# Designing a minibinder against DNA polymerase III subunit chi

The target is the chi subunit of DNA polymerase III, part of the replication machinery of Gammaproteobacteria. Its binding site consists largely of loops, with some helix and strand, and mixes aromatic, aliphatic and polar side chains.

Target sequence: MTQIDFYVLDEGSRGNRFTLTCRLCEKIYHQGRRILIHTESEDETRHMERLLWTFRQGSFVPHGIAEHCDHRVTPVIISHQQEAGEEQDVLVNLGREVPNFFSRFQRVAEIIDQEPPVVTAGRERFKFYRDRGYPLNKHDIR

Starting binder sequence: DRRRIRREFREFRKRLDEKLEGLFDWYERLLESVDPEKALSAFRNQLRKVLKEETEEYKELEEKFQ

This is the structural model for those sequences.
């Protein structure tokens, strides 16, 4: 059954949900896992693609936008579409809603910062998983 | 100042070396799991993007010395 992990960036923490996603993706990539980053829009997809190149000096996380890369050789895929593709390890959700394909993944990472619309949508997603009996963990990030 | 310039280029080179090591490590792992032509194509694609971003960073460094 899919494991759900909520990562909540505390007030006063450095960065935002996007930079937290980069740090998490780097860690997961080095564990040998494949990642789909689900964004809310094309603009967010392009932002994440650029940010993964620049968020940490010396970092290399192979990645690409879903429409422009070979998914079989690209461990981190970024998309705002409602399609899972072939990635089955980890879904990182930056979207407002739970993607309808979430249960195909071993793990879903829900990324929440303190922007009011993000907090509100995050509460609804937490309730969605809890009401359906998914295993849930919450991680407060400083 | 010559000492500041030297230090900044040394740090730039260090960061680039770190990225390139990560890229080569990934490429070698691909060679173990996909055919060599596909691995090389993936390597070239990611290398191009790395170099594009590093060129932009180098231009920013160059502007500091103007």
């Amino acid at each position: 059954m899919t494991q759900i992990d909520f990562y909540v960036l505390d007030e006063g923490s450095r960065g935002n949900r996007f930079t937290l996603t980069c740090r998490l993706c780097e860690k997961i990539y080095h564990q040998g896992r494949r990642i789909l980053i689900h964004t809310e829009s094309e603009d967010e997809t392009r932002h994440m693609e650029r940010l993964l190149w620049t968020f940490r000096q010396g970092s290399f996380v192979p990645h690409g936008i879903a429409e422009h890369c070979d998914h079989r050789v690209t461990p981190v895929i970024i998309s705002h579409q409602q399609e899972a593709g072939e990635e089955q390890d980890v879904l990182v959700n930056l979207g407002r809603e739970v993607p309808n394909f979430f249960s195909r993944f071993q793990r879903v990472a829900e990324i929440i910062d303190q922007e009011p619309p993000v907090v509100t949508a995050g509460r609804e997603r937490f309730k969605f998983y809890r009401d359906r009996g998914y295993p849930l963990n919450k991680h407060d990030i400083r | 100042d010559r000492r500041r310039i030297r230090r900044e280029f040394r740090e730039f080179r260090k960061r680039l070396d770190e990225k390139l090591e990560g890229l080569f490590d990934w490429y070698e792992r691909l060679l173990e799991s996909v055919d060599p032509e596909k691995a090389l194509s993936a390597f070239r694609n990611q290398l191009r993007k790395v170099l594009k971003e590093e060129t932009e960073e180098y231009k920013e460094l160059e502007e500091k010395f103007q």

The 66-residue binder meets this site with two helices. Each trial makes one mutation in the parent sequence, meaning the best design so far. All structures and outcomes here are computed predictions, not laboratory measurements.

## Trial 1: K38R

With K38R, is binding tightened or loosened? Tightened, by the look of the prediction. On the second helix, lysine forms a salt bridge with target D70 and touches V73, close to the like charge of target R72. Arginine keeps this arrangement and also rests against D70 and R72, while binder K19 gains contact with target S59. The broader guanidinium group may fit this loop better. K38R enters the parent sequence.

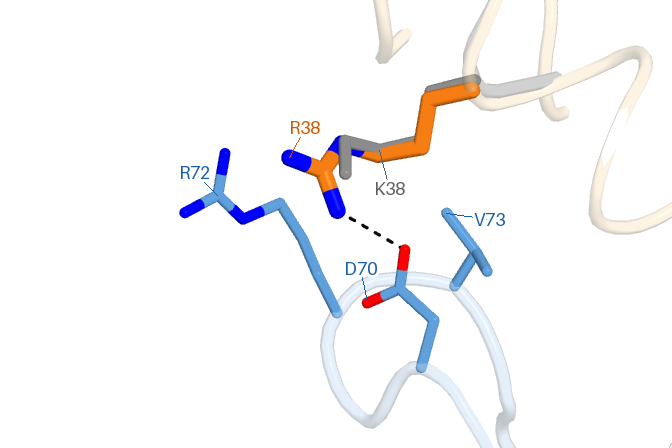
K38R beside target D70, R72 and V73, with the old side chain gray, the new one orange and target residues blue. Each close-up shows one of several predicted models, with close polar atoms joined by dashes; the description keeps to bonds found in a majority of the models.

## Trial 2: L23W

Might L23W make this a weaker binder? Yes, a far weaker one, as modelled. Leucine on the first helix lies against target F60, whereas the tryptophan variant cannot be placed reliably. The large indole may not fit, though there are no dependable contacts to confirm that. Leucine stays.

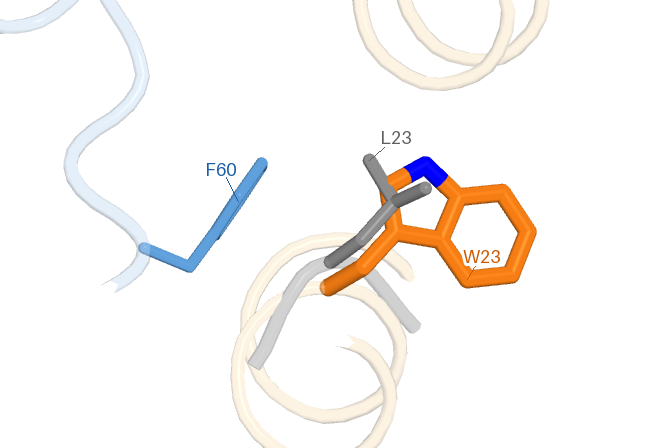
L23W beside target F60.

## Trial 3: L23F

Does L23F weaken the interaction? Yes, it greatly weakens the predicted interaction. Phenylalanine touches target F60 just as leucine does, so the contacts do not explain the drop. Together with the tryptophan result, it suggests that this spot accommodates a branched aliphatic chain better than a rigid ring. The mutation is dropped.

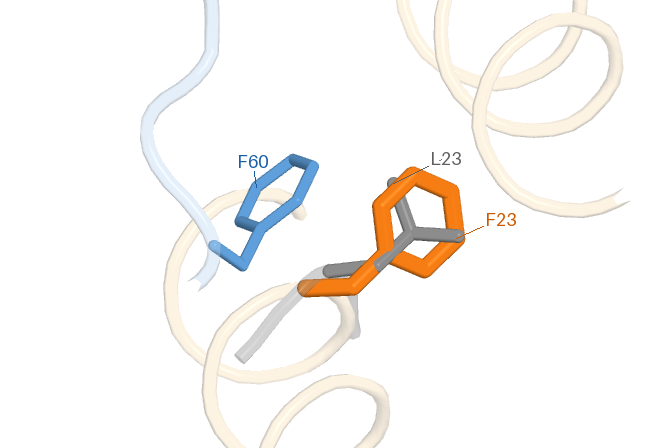
L23F beside target F60.

## Trial 4: K49Q

Can K49Q be regarded as beneficial for engaging the target? No, it is predicted to be inconsequential. Lysine on the second helix pairs with target E49 and leans on target W53. Glutamine loses the salt bridge but keeps the ring contact, and binder E57 gains packing against target Q57. The charge pair therefore seems dispensable. The parent sequence keeps lysine.

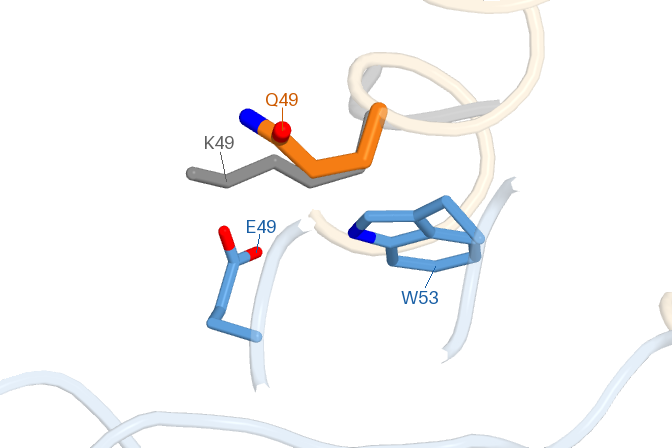
Binder K49Q beside target E49 and W53.

## Trial 5: R38D

Does the R38D variant retain, exceed or fall short of the parent sequence's binding? It falls short in the prediction. Aspartate forms a salt bridge with target R72, but gives up arginine's bridge to D70 and its packing along D70, R72 and V73. The new charge pair apparently cannot repay those losses, and arginine stays.

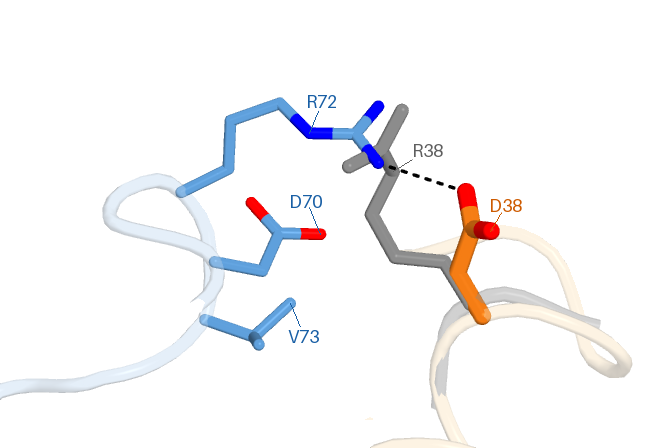
R38D beside target D70, R72 and V73.

## Trial 6: K49N

With K49N, is binding tightened or loosened? Seemingly neither, as computed. Asparagine, like glutamine, gives up the salt bridge to target E49 while still reaching target W53. Even a short neutral side chain appears sufficient here. The parent sequence is unchanged.

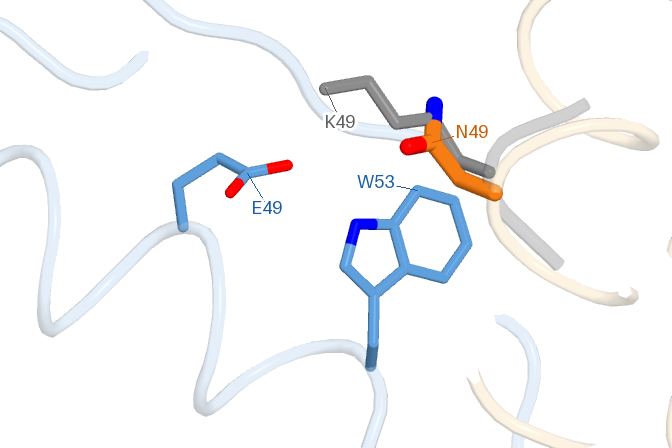
Binder K49N beside target E49 and W53.

## Trial 7: W26F

Would W26F make this a weaker binder? Yes, it is predicted to be weaker. Tryptophan on the first helix covers target F60 and P62. Phenylalanine touches both and adds P75, and binder K49 gains a hydrogen bond to the backbone of target H63.

However, binder K19 and Q46 lose their packing against target S59 and W53 respectively, and binder E57 loses its hydrogen bond to target Q57. The smaller ring may change how the whole binder sits. Tryptophan stays.

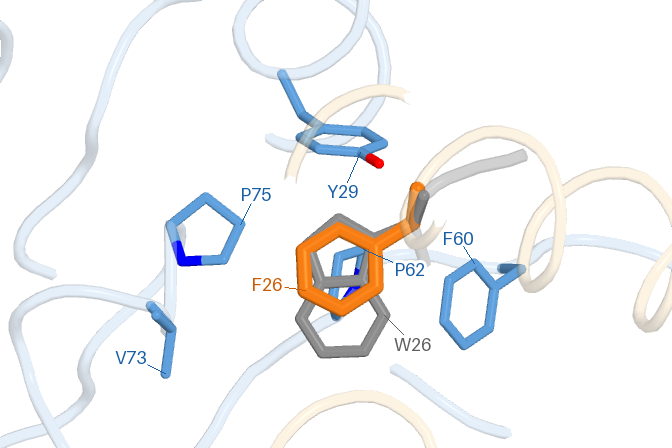
W26F among target Y29, F60, P62, V73 and P75.

## Trial 8: L30K

Does L30K weaken the interaction? Yes, the modelled interaction is much weaker. Both side chains reach target V73 from the first helix, so the partner is the same. A likely cost is that lysine brings a charge, which prefers water, to a hydrophobic contact. The mutation is discarded.

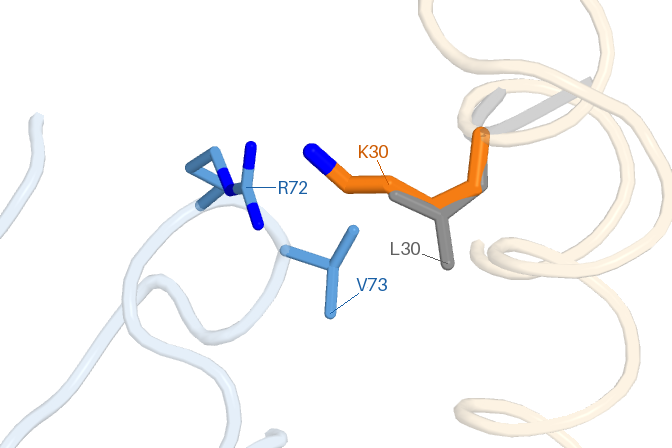
L30K beside target R72 and V73.

## Trial 9: R29D

Can R29D be counted as beneficial? No, its computed effect is negligible. Arginine on the first helix hydrogen-bonds to target Y29, while aspartate finds no lasting partner. Elsewhere, binder E53 gains contact with target T54. The hydrogen bond seems to contribute little, perhaps because water can replace it. The parent sequence keeps arginine.

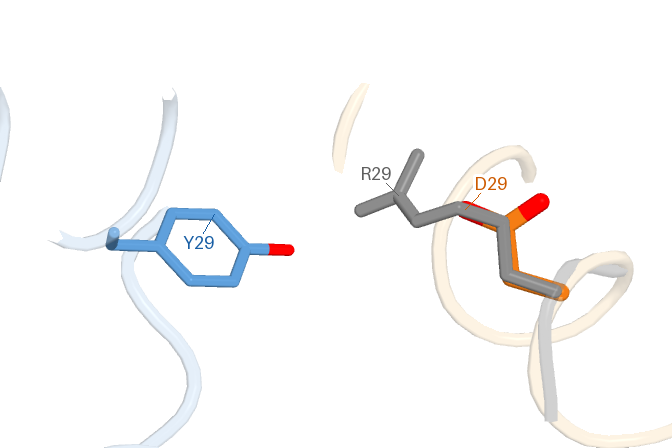
Binder R29D beside target Y29.

## Trial 10: E53H

Does the E53H variant retain, exceed or fall short of the parent sequence's binding? It is predicted to exceed it. Glutamate and histidine both lie against target W53 from the second helix, so no new partner explains the gain. Histidine's flat, mostly neutral ring may suit the indole better than a carboxylate does. E53H joins K38R in the parent sequence.

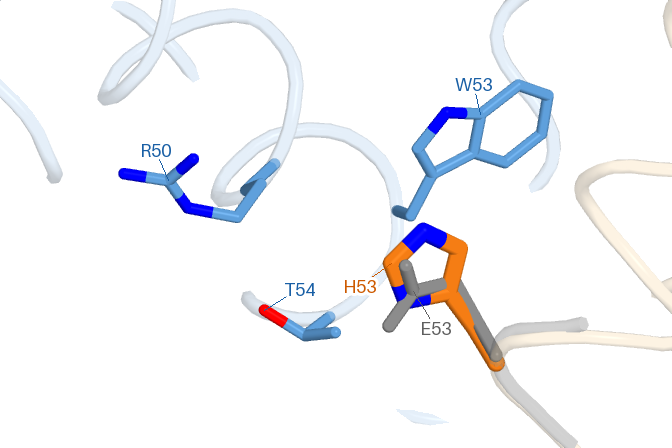
Binder E53H beside target R50, W53 and T54.

## Trial 11: F12W

With F12W, is binding tightened or loosened? Neither, the prediction suggests. At this first-helix position, neither ring makes sustained contact with the target, so the extra aromatic surface presumably has nothing to engage. Phenylalanine stays.

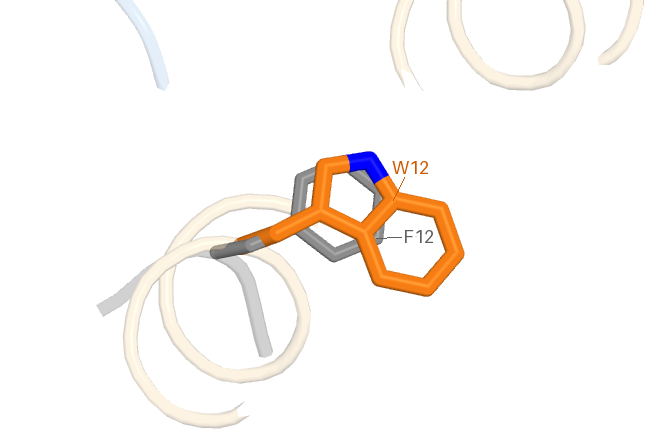
F12W on the binder, with no target residue near enough to show.

## Trial 12: L23W

Might L23W make the current parent sequence a weaker binder? Yes, predicted binding is far weaker. Here tryptophan does meet target F60, as leucine does. Binder K19 trades packing against target S59 for a hydrogen bond to its backbone, and binder R38 settles against target D70. These shifts do not clearly explain the loss, but crowding by a ring would fit every trial at this position. Leucine is retained.

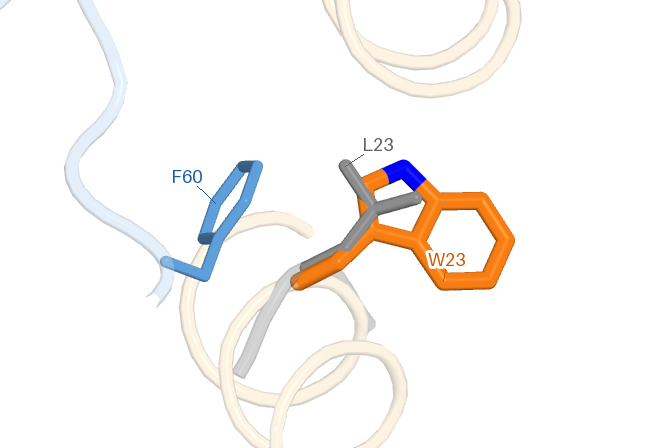
L23W next to target F60.

## Trial 13: H53I

Does H53I weaken the interaction? No, the computed interaction is essentially unaffected. Isoleucine keeps the contact with target W53 and adds T54, while binder K19 gains a hydrogen bond to the backbone of target S59. A ring seems unnecessary here, so histidine's advantage over glutamate may come from removing the negative charge. Histidine stays.

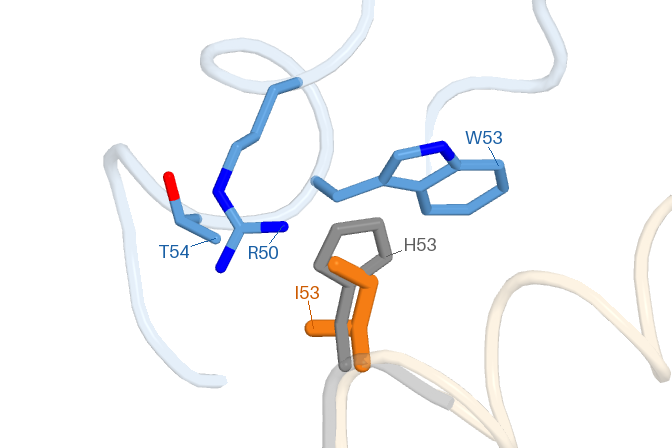
Binder H53I beside target R50, W53 and T54.

## Trial 14: R15T

Can R15T be regarded as beneficial? No, it is predicted to be detrimental. Arginine on the first helix rests against target Q57, and threonine keeps that contact and adds a hydrogen bond. Binder W26 and R38 gain packing against target P75 and D70 respectively.

Meanwhile, binder K19 exchanges its packing against target S59 and F60 for a hydrogen bond to the S59 backbone. These mixed changes offer no clear cause, though threonine's lower helix propensity could contribute. Arginine stays.

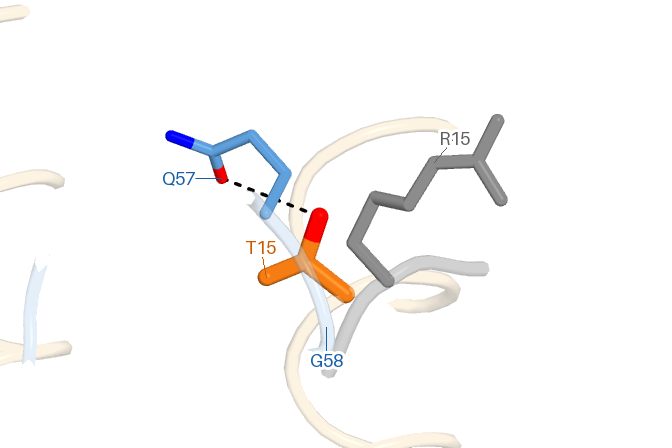
R15T beside target Q57 and G58.

## Trial 15: R38E

Does the R38E variant retain, exceed or fall short of the parent sequence's binding? It falls far short, as modelled. Glutamate still touches target V73 and pairs with R72, but replaces the salt bridge to D70 with a close approach of like charges. New hydrogen bonds from binder R15 to target Q57 and from binder K19 to the target S59 backbone do not compensate. Both acidic variants suggest that D70 is the more valuable partner. The mutation is dropped.

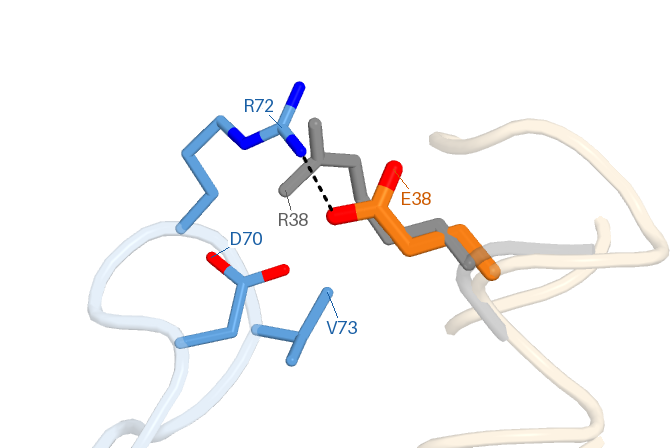
R38E beside target D70, R72 and V73.

## Trial 16: R29Y

With R29Y, is binding tightened or loosened? Seemingly neither, going by the prediction. The new tyrosine loses arginine's hydrogen bond to target Y29 and forms no stable contact of its own. Binder R38 gains packing against target D70, while binder K19 loses touch with target F60. The hydrogen bond again looks optional. The parent sequence is unchanged.

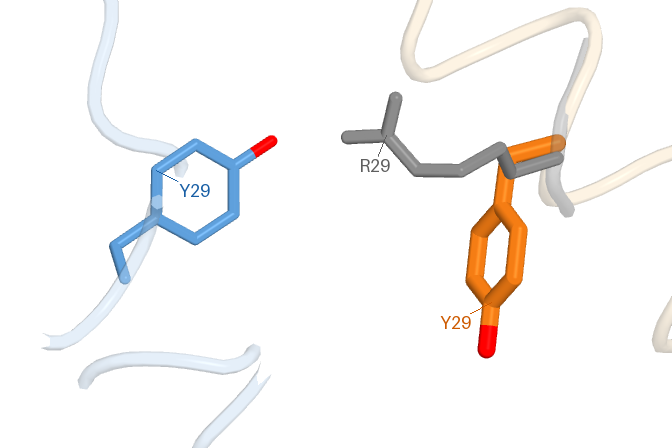
Binder R29Y beside target Y29.

## Trial 17: K19S

Would K19S make this a weaker binder? Not weaker, just about equivalent in predicted binding. Lysine on the first helix hydrogen-bonds to the backbone of target W53 and lies along G58, S59 and F60. Serine loses these contacts, but keeps the backbone-to-backbone hydrogen bond with target G58 and bonds to the S59 backbone. Those bonds may be enough to hold the loop. Lysine stays.

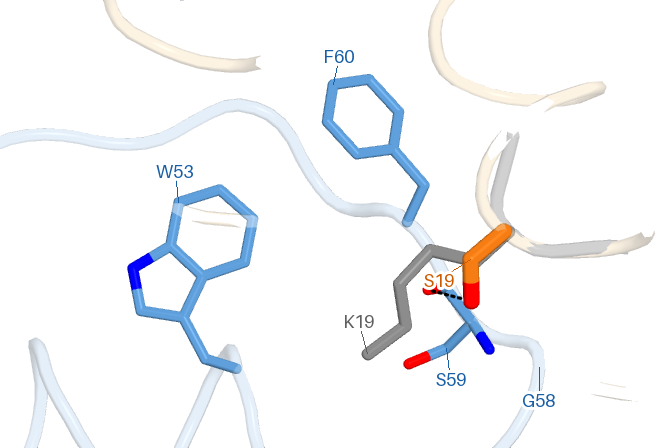
K19S beside target W53, G58, S59 and F60.

## What the target asks of a binder

The best design carries K38R and E53H. Its interface is confidently modelled, and its predicted binding is far better than that of the starting design.

Final binder sequence: DRRRIRREFREFRKRLDEKLEGLFDWYERLLESVDPERALSAFRNQLRKVLKHETEEYKELEEKFQ

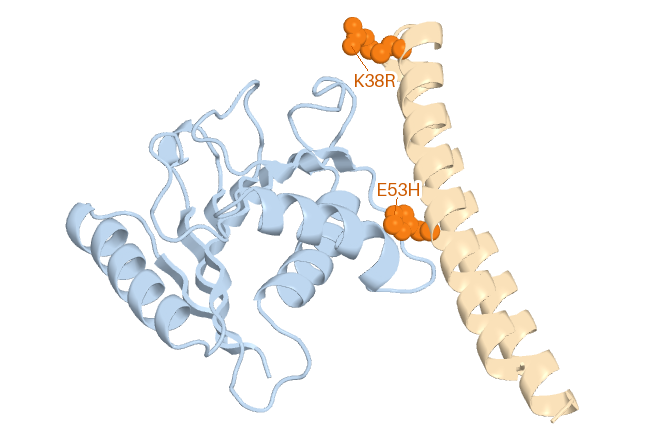
The final complex, with the target pale blue, the binder pale orange and the side chains changed from the start as orange spheres.

The predictions favor a hydrophobic face on the binder's first helix: leucine at 23 against target F60, tryptophan at 26 over F60 and P62, and leucine at 30 against V73. Near target Q57, they prefer arginine to threonine at binder position 15.

On the second helix, they favor arginine at 38 to pair with target D70, and histidine or isoleucine at 53 against target W53. Binder Q46 and V50 also contact target W53 and F60, though no trial tests them. Binder positions 12, 19, 29 and 49 tolerate the mutations tried without improving.

The changes to avoid most, by these predictions, are aromatic bulk at binder position 23, lysine at 30 and an acidic side chain at 38, especially glutamate.